# Shaping an antibody against an EthD family reductase

An arginine projects from a helix of this bacterial EthD family reductase, offering a binder both a charged tip and a long hydrocarbon stem. Around it lie nonpolar side chains, further arginines and a short loop. The binder is an antibody Fv, and residues are numbered sequentially along each chain. Every structure here is computed, and every binding outcome is inferred from those models rather than measured.

Target: MSGGKDMFKVSVMYPNVDGARFDYDYYRTSHMNLVREHLGEFGLVKTEVEKGVSGGGEAPAPYIGIGTLYFDSADGYDRGIVRWGSVLRADIPNFTNVSPIRQISEILG

Starting design: VH: QVQLVQSGAEVKKPGASVKVSCKASGYTFTNSLIHWVRQAPGQGLEWMGYIYVKYGETKYNEKFRGKATMTSDTSASTAYMELSSLRSDDTAVYYCARFYPDDFDPDYWGQGTTVTVSS VL: DIVMTQSPSTLSASVGDRVTITCKASQDVNFFLAWYQQKPGKAPKLLISDTKKLQSGVPSRFSGSGSGTEFTLTISSLQPDDFATYFCQQYFHWPLTFGQGTKLEIK

Predicted starting complex, target first:
Amino acid sequence: MSGGKDMFKVSVMYPNVDGARFDYDYYRTSHMNLVREHLGEFGLVKTEVEKGVSGGGEAPAPYIGIGTLYFDSADGYDRGIVRWGSVLRADIPNFTNVSPIRQISEILG
Amino acid sequence: QVQLVQSGAEVKKPGASVKVSCKASGYTFTNSLIHWVRQAPGQGLEWMGYIYVKYGETKYNEKFRGKATMTSDTSASTAYMELSSLRSDDTAVYYCARFYPDDFDPDYWGQGTTVTVSS
Amino acid sequence: DIVMTQSPSTLSASVGDRVTITCKASQDVNFFLAWYQQKPGKAPKLLISDTKKLQSGVPSRFSGSGSGTEFTLTISSLQPDDFATYFCQQYFHWPLTFGQGTKLEIK
């Protein structure tokens, strides 16, 4: 990402709770393909998938997985979810039983 | 503070129409869905549909397709729902509400508008 | 449409009681289940989203559990302010659908 353009990200964080199941291969391939296919028209420029390793030292990771969606506008995610949320939501059982926490952030540097 | 303030109670005869308003304040109106939910006397809640204010996009519960028409006026920060060809079984309290599909924020509901349809 | 069925329809209880309300979905709704409280003449108020996420300002005596097709709202120690009607709602598929409600009455 080059400077001079406002960039935003959506962090989709899946808490590391008892009984959590997460299919990382499905998430990073099939699910993210659906995300890019449907949200691309709303300014989605990049996706990343992270597997939780630790919370530092011997602490367990607070999140078993994190999906990060990069947008070129502040409202791209919300607009995309209004239009395509039902399609994306229906795919969630294929990779997890965990309800995520989400944050939309402006990237400052 | 986020507020949704609805128009006042209406009494109508069968066959008439009614347009309920829902005025928003305290947040960016255009970047929201406004849902409409009805509650007949002594009954549960029924989702009627929504309007995505910024784009004017609507989704209707098929039960209310043709009965309800949802519109918005972004310059007035107001959503509207018009009910046509009123019948006695359209008597209900009609709520507007704001919540995201992903539920990032607390919900906000209007106070409700009572529509009574009687001869 | 996904049918949401609550039980019981009416529950009588005393202050201090532990109460449980059950909601059954006709199809798998994963975790996309909310609980609302409604008092007479008032709009509903969201208590819990995503099965067990307590909303800001909601007392910790409220909790949610379940997954898929069966869900439970629990009030661990009933307070006078808790006498109301409670609705579950699924938001996994359109149209959004609510349970028929459970009226919680003072005994």

The arginine is target R89. In the starting model, light F31, F32 and F92 cover it and its neighbours, while light D50 and K53 hydrogen-bond to target S99 in the loop. Heavy Y52 lies against target R79 and V82, and heavy D102 and F104 meet target R102.

## 1. Light F32Y

Light F32Y is predicted to be strongly deleterious. The phenylalanine, in CDR-L1, rests against target R89 and I92, whereas the mutant finds no reliable binding position. Tyrosine adds only a hydroxyl, which suggests that this spot lacks either room or a hydrogen-bond partner for it.

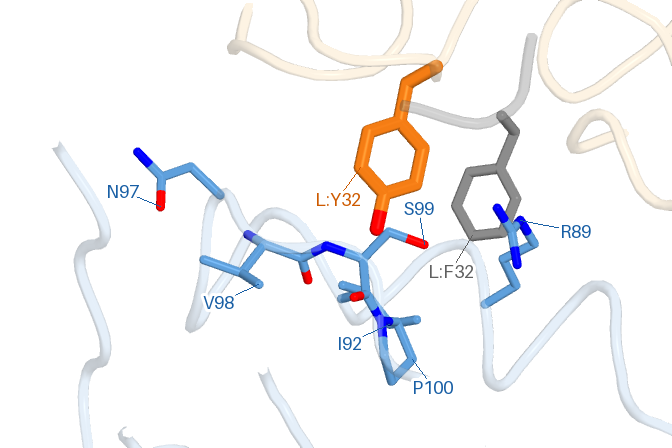
Light F32Y near target R89 and I92, with the old side chain gray, the new one orange and target residues blue. Dashes in these pictures mark polar contacts in a single prediction; some don't hold up in repeat predictions, and the text doesn't count them.

## 2. Light F31S

Light F31S is predicted to be severely damaging. This CDR-L1 ring spans target I92, V98, S99 and P100. With serine the complex becomes uncertain, probably because a small polar group cannot cover so broad a patch.

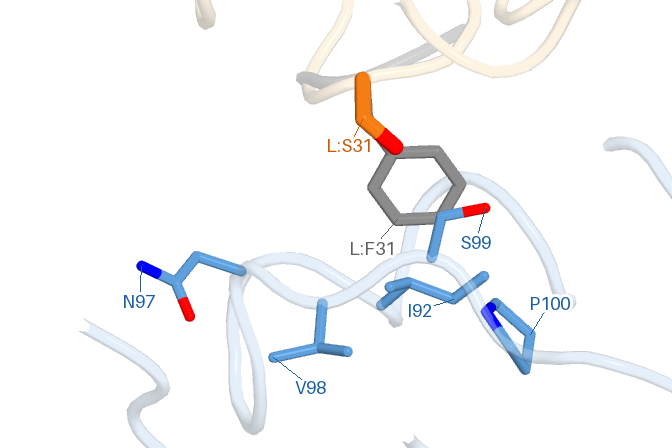
Light F31S beside target I92, V98, S99 and P100.

## 3. Heavy D103N

Heavy D103N is predicted to be beneficial. The edit removes a negative charge from CDR-H3 with little change in shape. Neither residue touches the target consistently, so direct contacts do not explain the gain. This mutant becomes the best design so far.

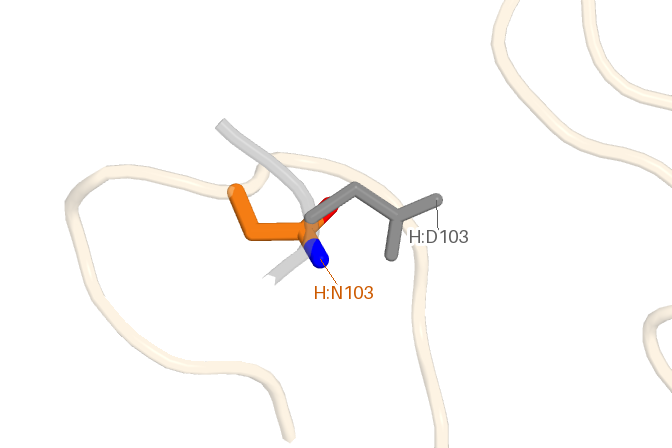
Heavy D103N, with no target residue close enough to draw.

## 4. Heavy Y50K

In CDR-H2, heavy Y50K is predicted to be highly deleterious. In the best design so far, the tyrosine touches target V82 and hydrogen-bonds to its backbone. The mutant cannot be placed confidently, perhaps because a flexible, charged chain is a poor neighbour for valine.

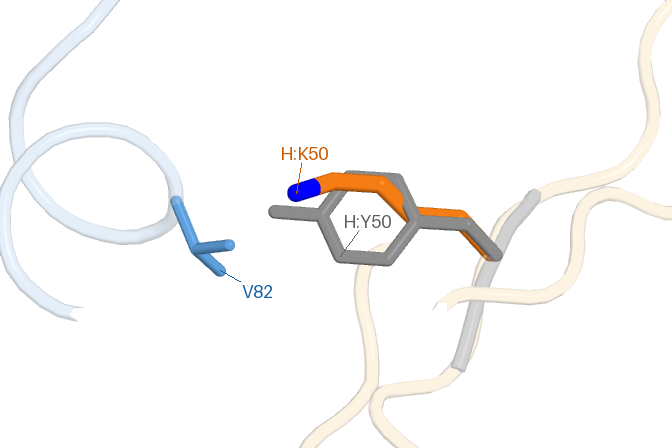
Heavy Y50K beside target V82.

## 5. Light F92V

Light F92V is predicted to be neutral. The CDR-L3 phenylalanine lies over target A90 and P93, and its backbone hydrogen-bonds to target R89. Valine gives up these interactions and leans on R89 itself. A smaller nonpolar group apparently suffices, but without a gain F92 stays.

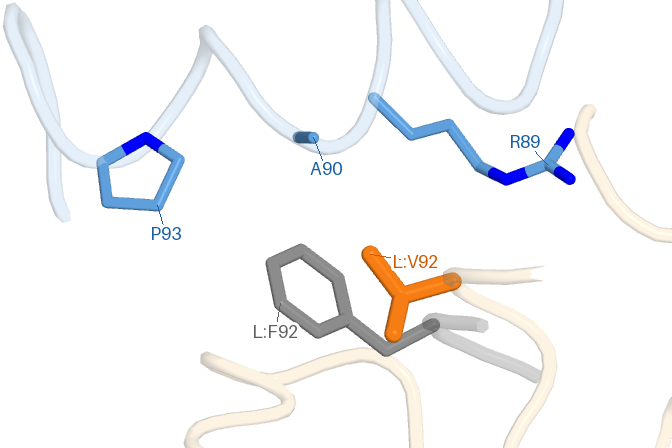
Light F92V with target R89, A90 and P93.

## 6. Heavy E57Y

Heavy E57Y is predicted to be very damaging. The CDR-H2 glutamate has no consistent target partner in this design, yet replacing its charge with a bulky ring leaves no dependable complex. The contacts do not reveal why.

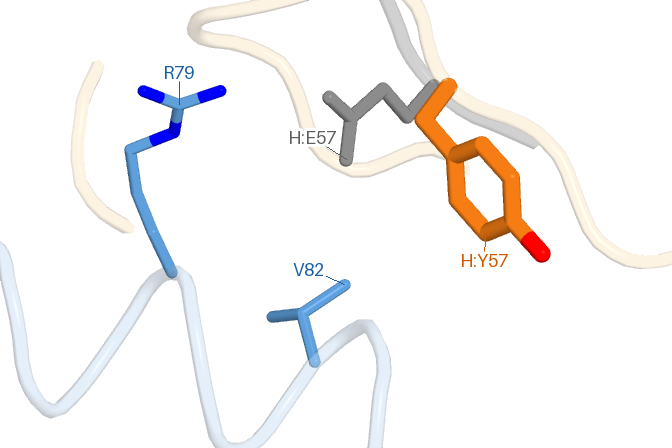
Heavy E57Y near target R79 and V82.

## 7. Heavy Y100D

The heavy Y100D edit is predicted to be strongly deleterious. Neither residue at this CDR-H3 position makes a lasting target contact. However, light F31 loses target P100, and light F92 loses target P93. The tyrosine may therefore help position the neighbouring light-chain loops.

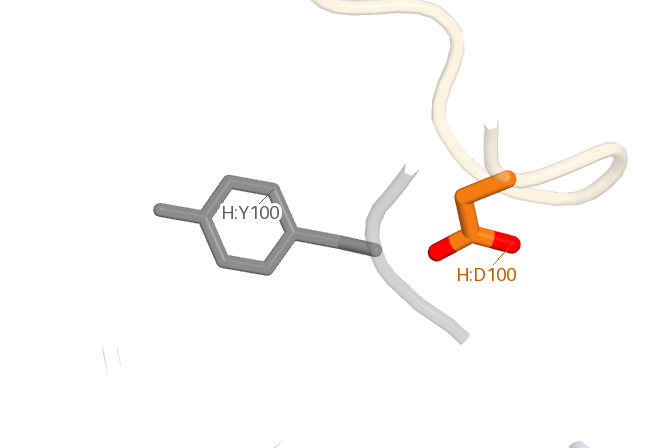
Heavy Y100D, with no target residue within drawing range.

## 8. Heavy D102T

Heavy D102T is predicted to be tolerated. In the best design so far, this CDR-H3 aspartate sits against target I81, while threonine only grazes target I81 and R102. The negative charge seems dispensable in this setting, but removing it offers no advantage, and D102 is retained.

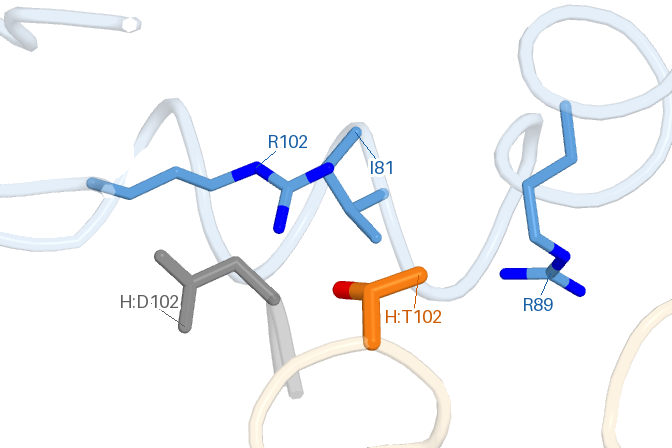
Heavy D102T among target I81, R89 and R102.

## 9. Light N30L/F92Y

Light N30L/F92Y is predicted to be severely damaging. Light N30 in CDR-L1 and F92 in CDR-L3 both touch target P93, and the double mutant has no trustworthy fit. One edit removes a polar amide and the other adds a hydroxyl. Since they come together, neither can be blamed alone.

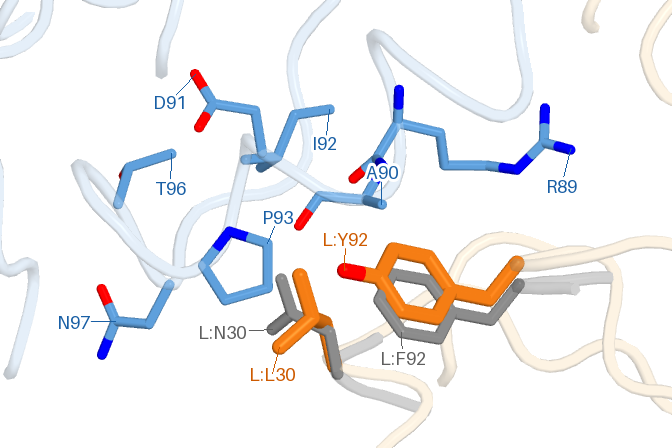
Light N30L/F92Y around target R89, A90, P93 and T96.

## 10. Heavy Y52R

Heavy Y52R is predicted to be highly deleterious. The CDR-H2 ring lies along target R79 and V82, and with arginine the binding position is unresolved. Losing the ring while bringing a positive charge towards target R79 is a plausible cause.

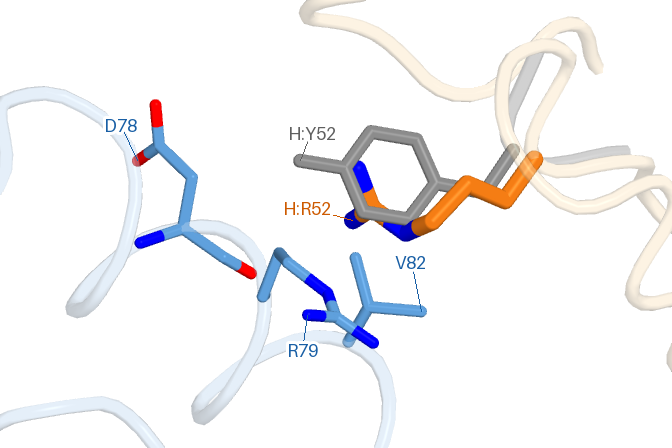
Heavy Y52R beside target D78, R79 and V82.

## 11. Light F92N

Light F92N is predicted to be very damaging. The ring's contacts with target A90 and P93 give way to an uncertain complex. Valine is tolerated here and is similar in size to asparagine, so polarity is a likelier explanation than lost bulk.

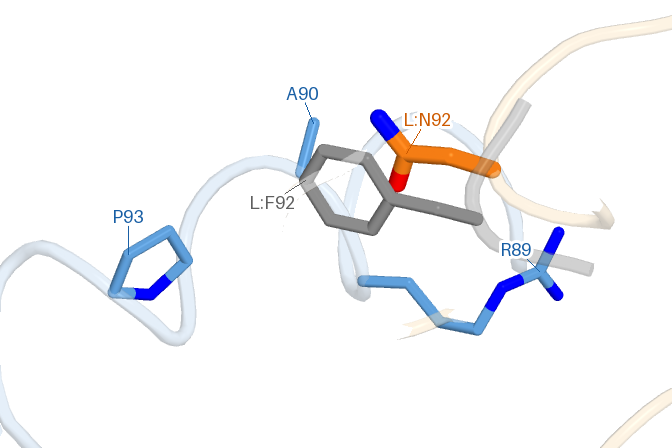
Light F92N with target R89, A90 and P93.

## 12. Heavy F104N

Heavy F104N is predicted to be advantageous. In the best design so far, this CDR-H3 phenylalanine has no regular target contact, and asparagine merely brushes target R102.

The larger changes lie elsewhere. Heavy N31 reaches target R79, heavy Y52 shifts from target R79 to R83, and heavy E57 forms a salt bridge with R83. Heavy Y50 releases target V82. The benefit may come from this resettling of the heavy chain, and the edit is carried forward alongside D103N.

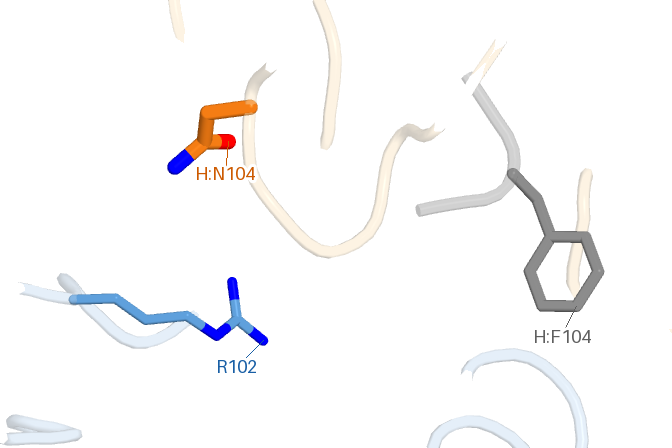
Heavy F104N near target R102.

## 13. Light D50N/K53F

Together, light D50N/K53F are predicted to be strongly deleterious. Both original CDR-L2 residues hydrogen-bond to target S99, and the lysine also bonds to the backbone of target P100. The mutant removes a positive charge near target R102 but yields no convincing complex. The polar network may matter more than that repulsion, although the two edits' effects cannot be separated.

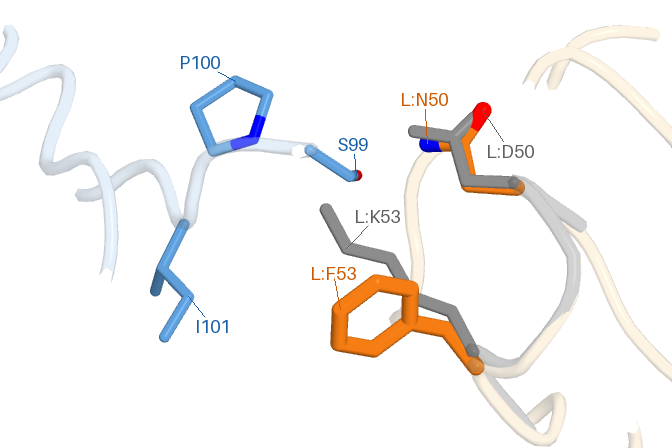
Light D50N/K53F beside target S99, P100 and I101.

## 14. Heavy N103R/light H93V

The combination heavy N103R/light H93V is predicted to be beneficial. In CDR-H3, the asparagine scarcely reaches target D78. Arginine stretches across target D78, I81 and V82 and hydrogen-bonds to the D78 backbone, although heavy D102 loses a backbone hydrogen bond to target R102. Light position 93, in CDR-L3, makes no consistent contact before or after.

A long stem with a positive tip plausibly suits a nonpolar patch beside an aspartate, but neither edit is tested alone. Both enter the best design so far.

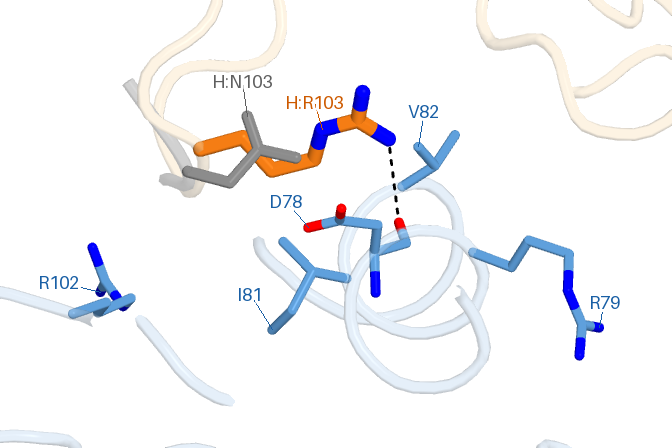
Heavy N103R with target D78, I81 and V82.

## 15. Heavy L33K/D102I

Heavy L33K/D102I is predicted to be severely damaging. Heavy L33 in CDR-H1 touches target V82, while heavy D102 now lies against target I81, G85 and R89 and forms a salt bridge with R89. The mutant has no reliable placement. Putting a charge beside valine, removing the salt bridge, or both could be responsible.

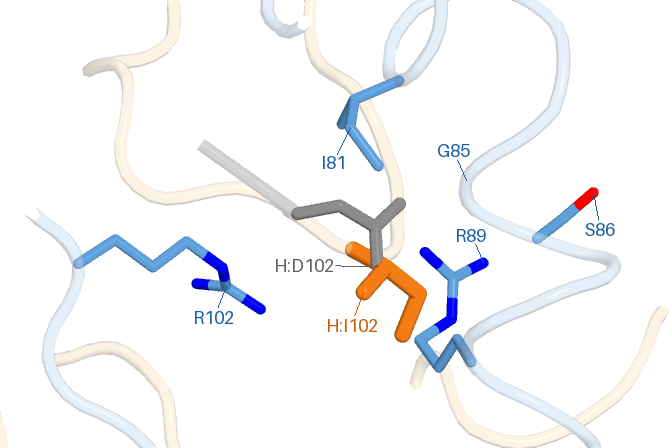
Heavy D102I near target I81, G85 and R89.

## 16. Light F32L

Light F32L is predicted to be deleterious. The CDR-L1 ring covers target R89, I92 and P93, whereas leucine meets target S86 in a different binding arrangement. Taken with F32Y, this suggests a preference for a flat ring with no polar substituent. F32 is kept.

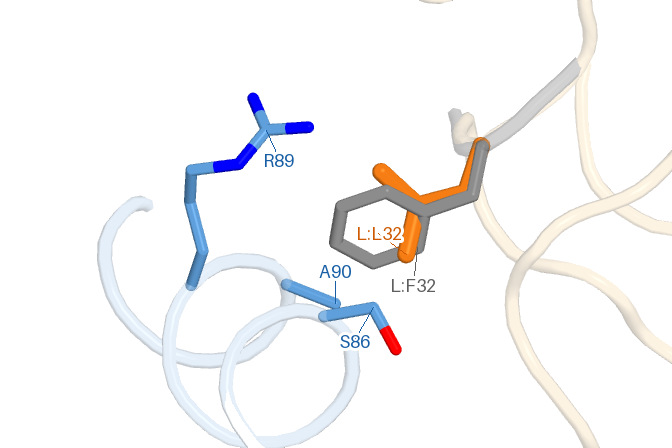
Light F32L with target S86, R89 and A90.

## What this target wants from a binder

The best design overall is mutant 14, which differs from the start by heavy D103R/F104N and light H93V. As a set, these edits are predicted to be strongly beneficial, and the interface is modelled with confidence.

Final design: VH: QVQLVQSGAEVKKPGASVKVSCKASGYTFTNSLIHWVRQAPGQGLEWMGYIYVKYGETKYNEKFRGKATMTSDTSASTAYMELSSLRSDDTAVYYCARFYPDRNDPDYWGQGTTVTVSS VL: DIVMTQSPSTLSASVGDRVTITCKASQDVNFFLAWYQQKPGKAPKLLISDTKKLQSGVPSRFSGSGSGTEFTLTISSLQPDDFATYFCQQYFVWPLTFGQGTKLEIK

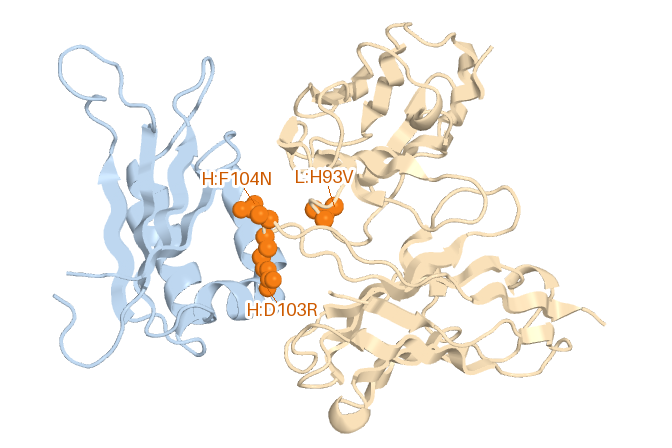
The whole final complex, with the target pale blue, the binder pale orange and side chains that differ from the start as orange spheres.

On the light chain, the predictions favor phenylalanines at 31 and 32 to cover the target surface from R89 to S99. Position 92 suits a nonpolar side chain, either phenylalanine or valine. Light D50 and K53 supply hydrogen bonds to the target loop and are best kept as a pair.

On the heavy chain, the favored design surrounds target V82 with L33, Y52, Y100 and the long stem of R103. Acidic heavy E57 and D102 pair with target R83 and R89, respectively, and small, polar asparagine is preferred to phenylalanine at heavy 104.

The predictions argue against making the light-chain phenylalanines more polar, or replacing heavy Y50 or Y52 with positive residues. They also counsel care with apparently idle positions: editing heavy E57 or Y100 is predicted to be damaging even in a design where neither steadily touches the target.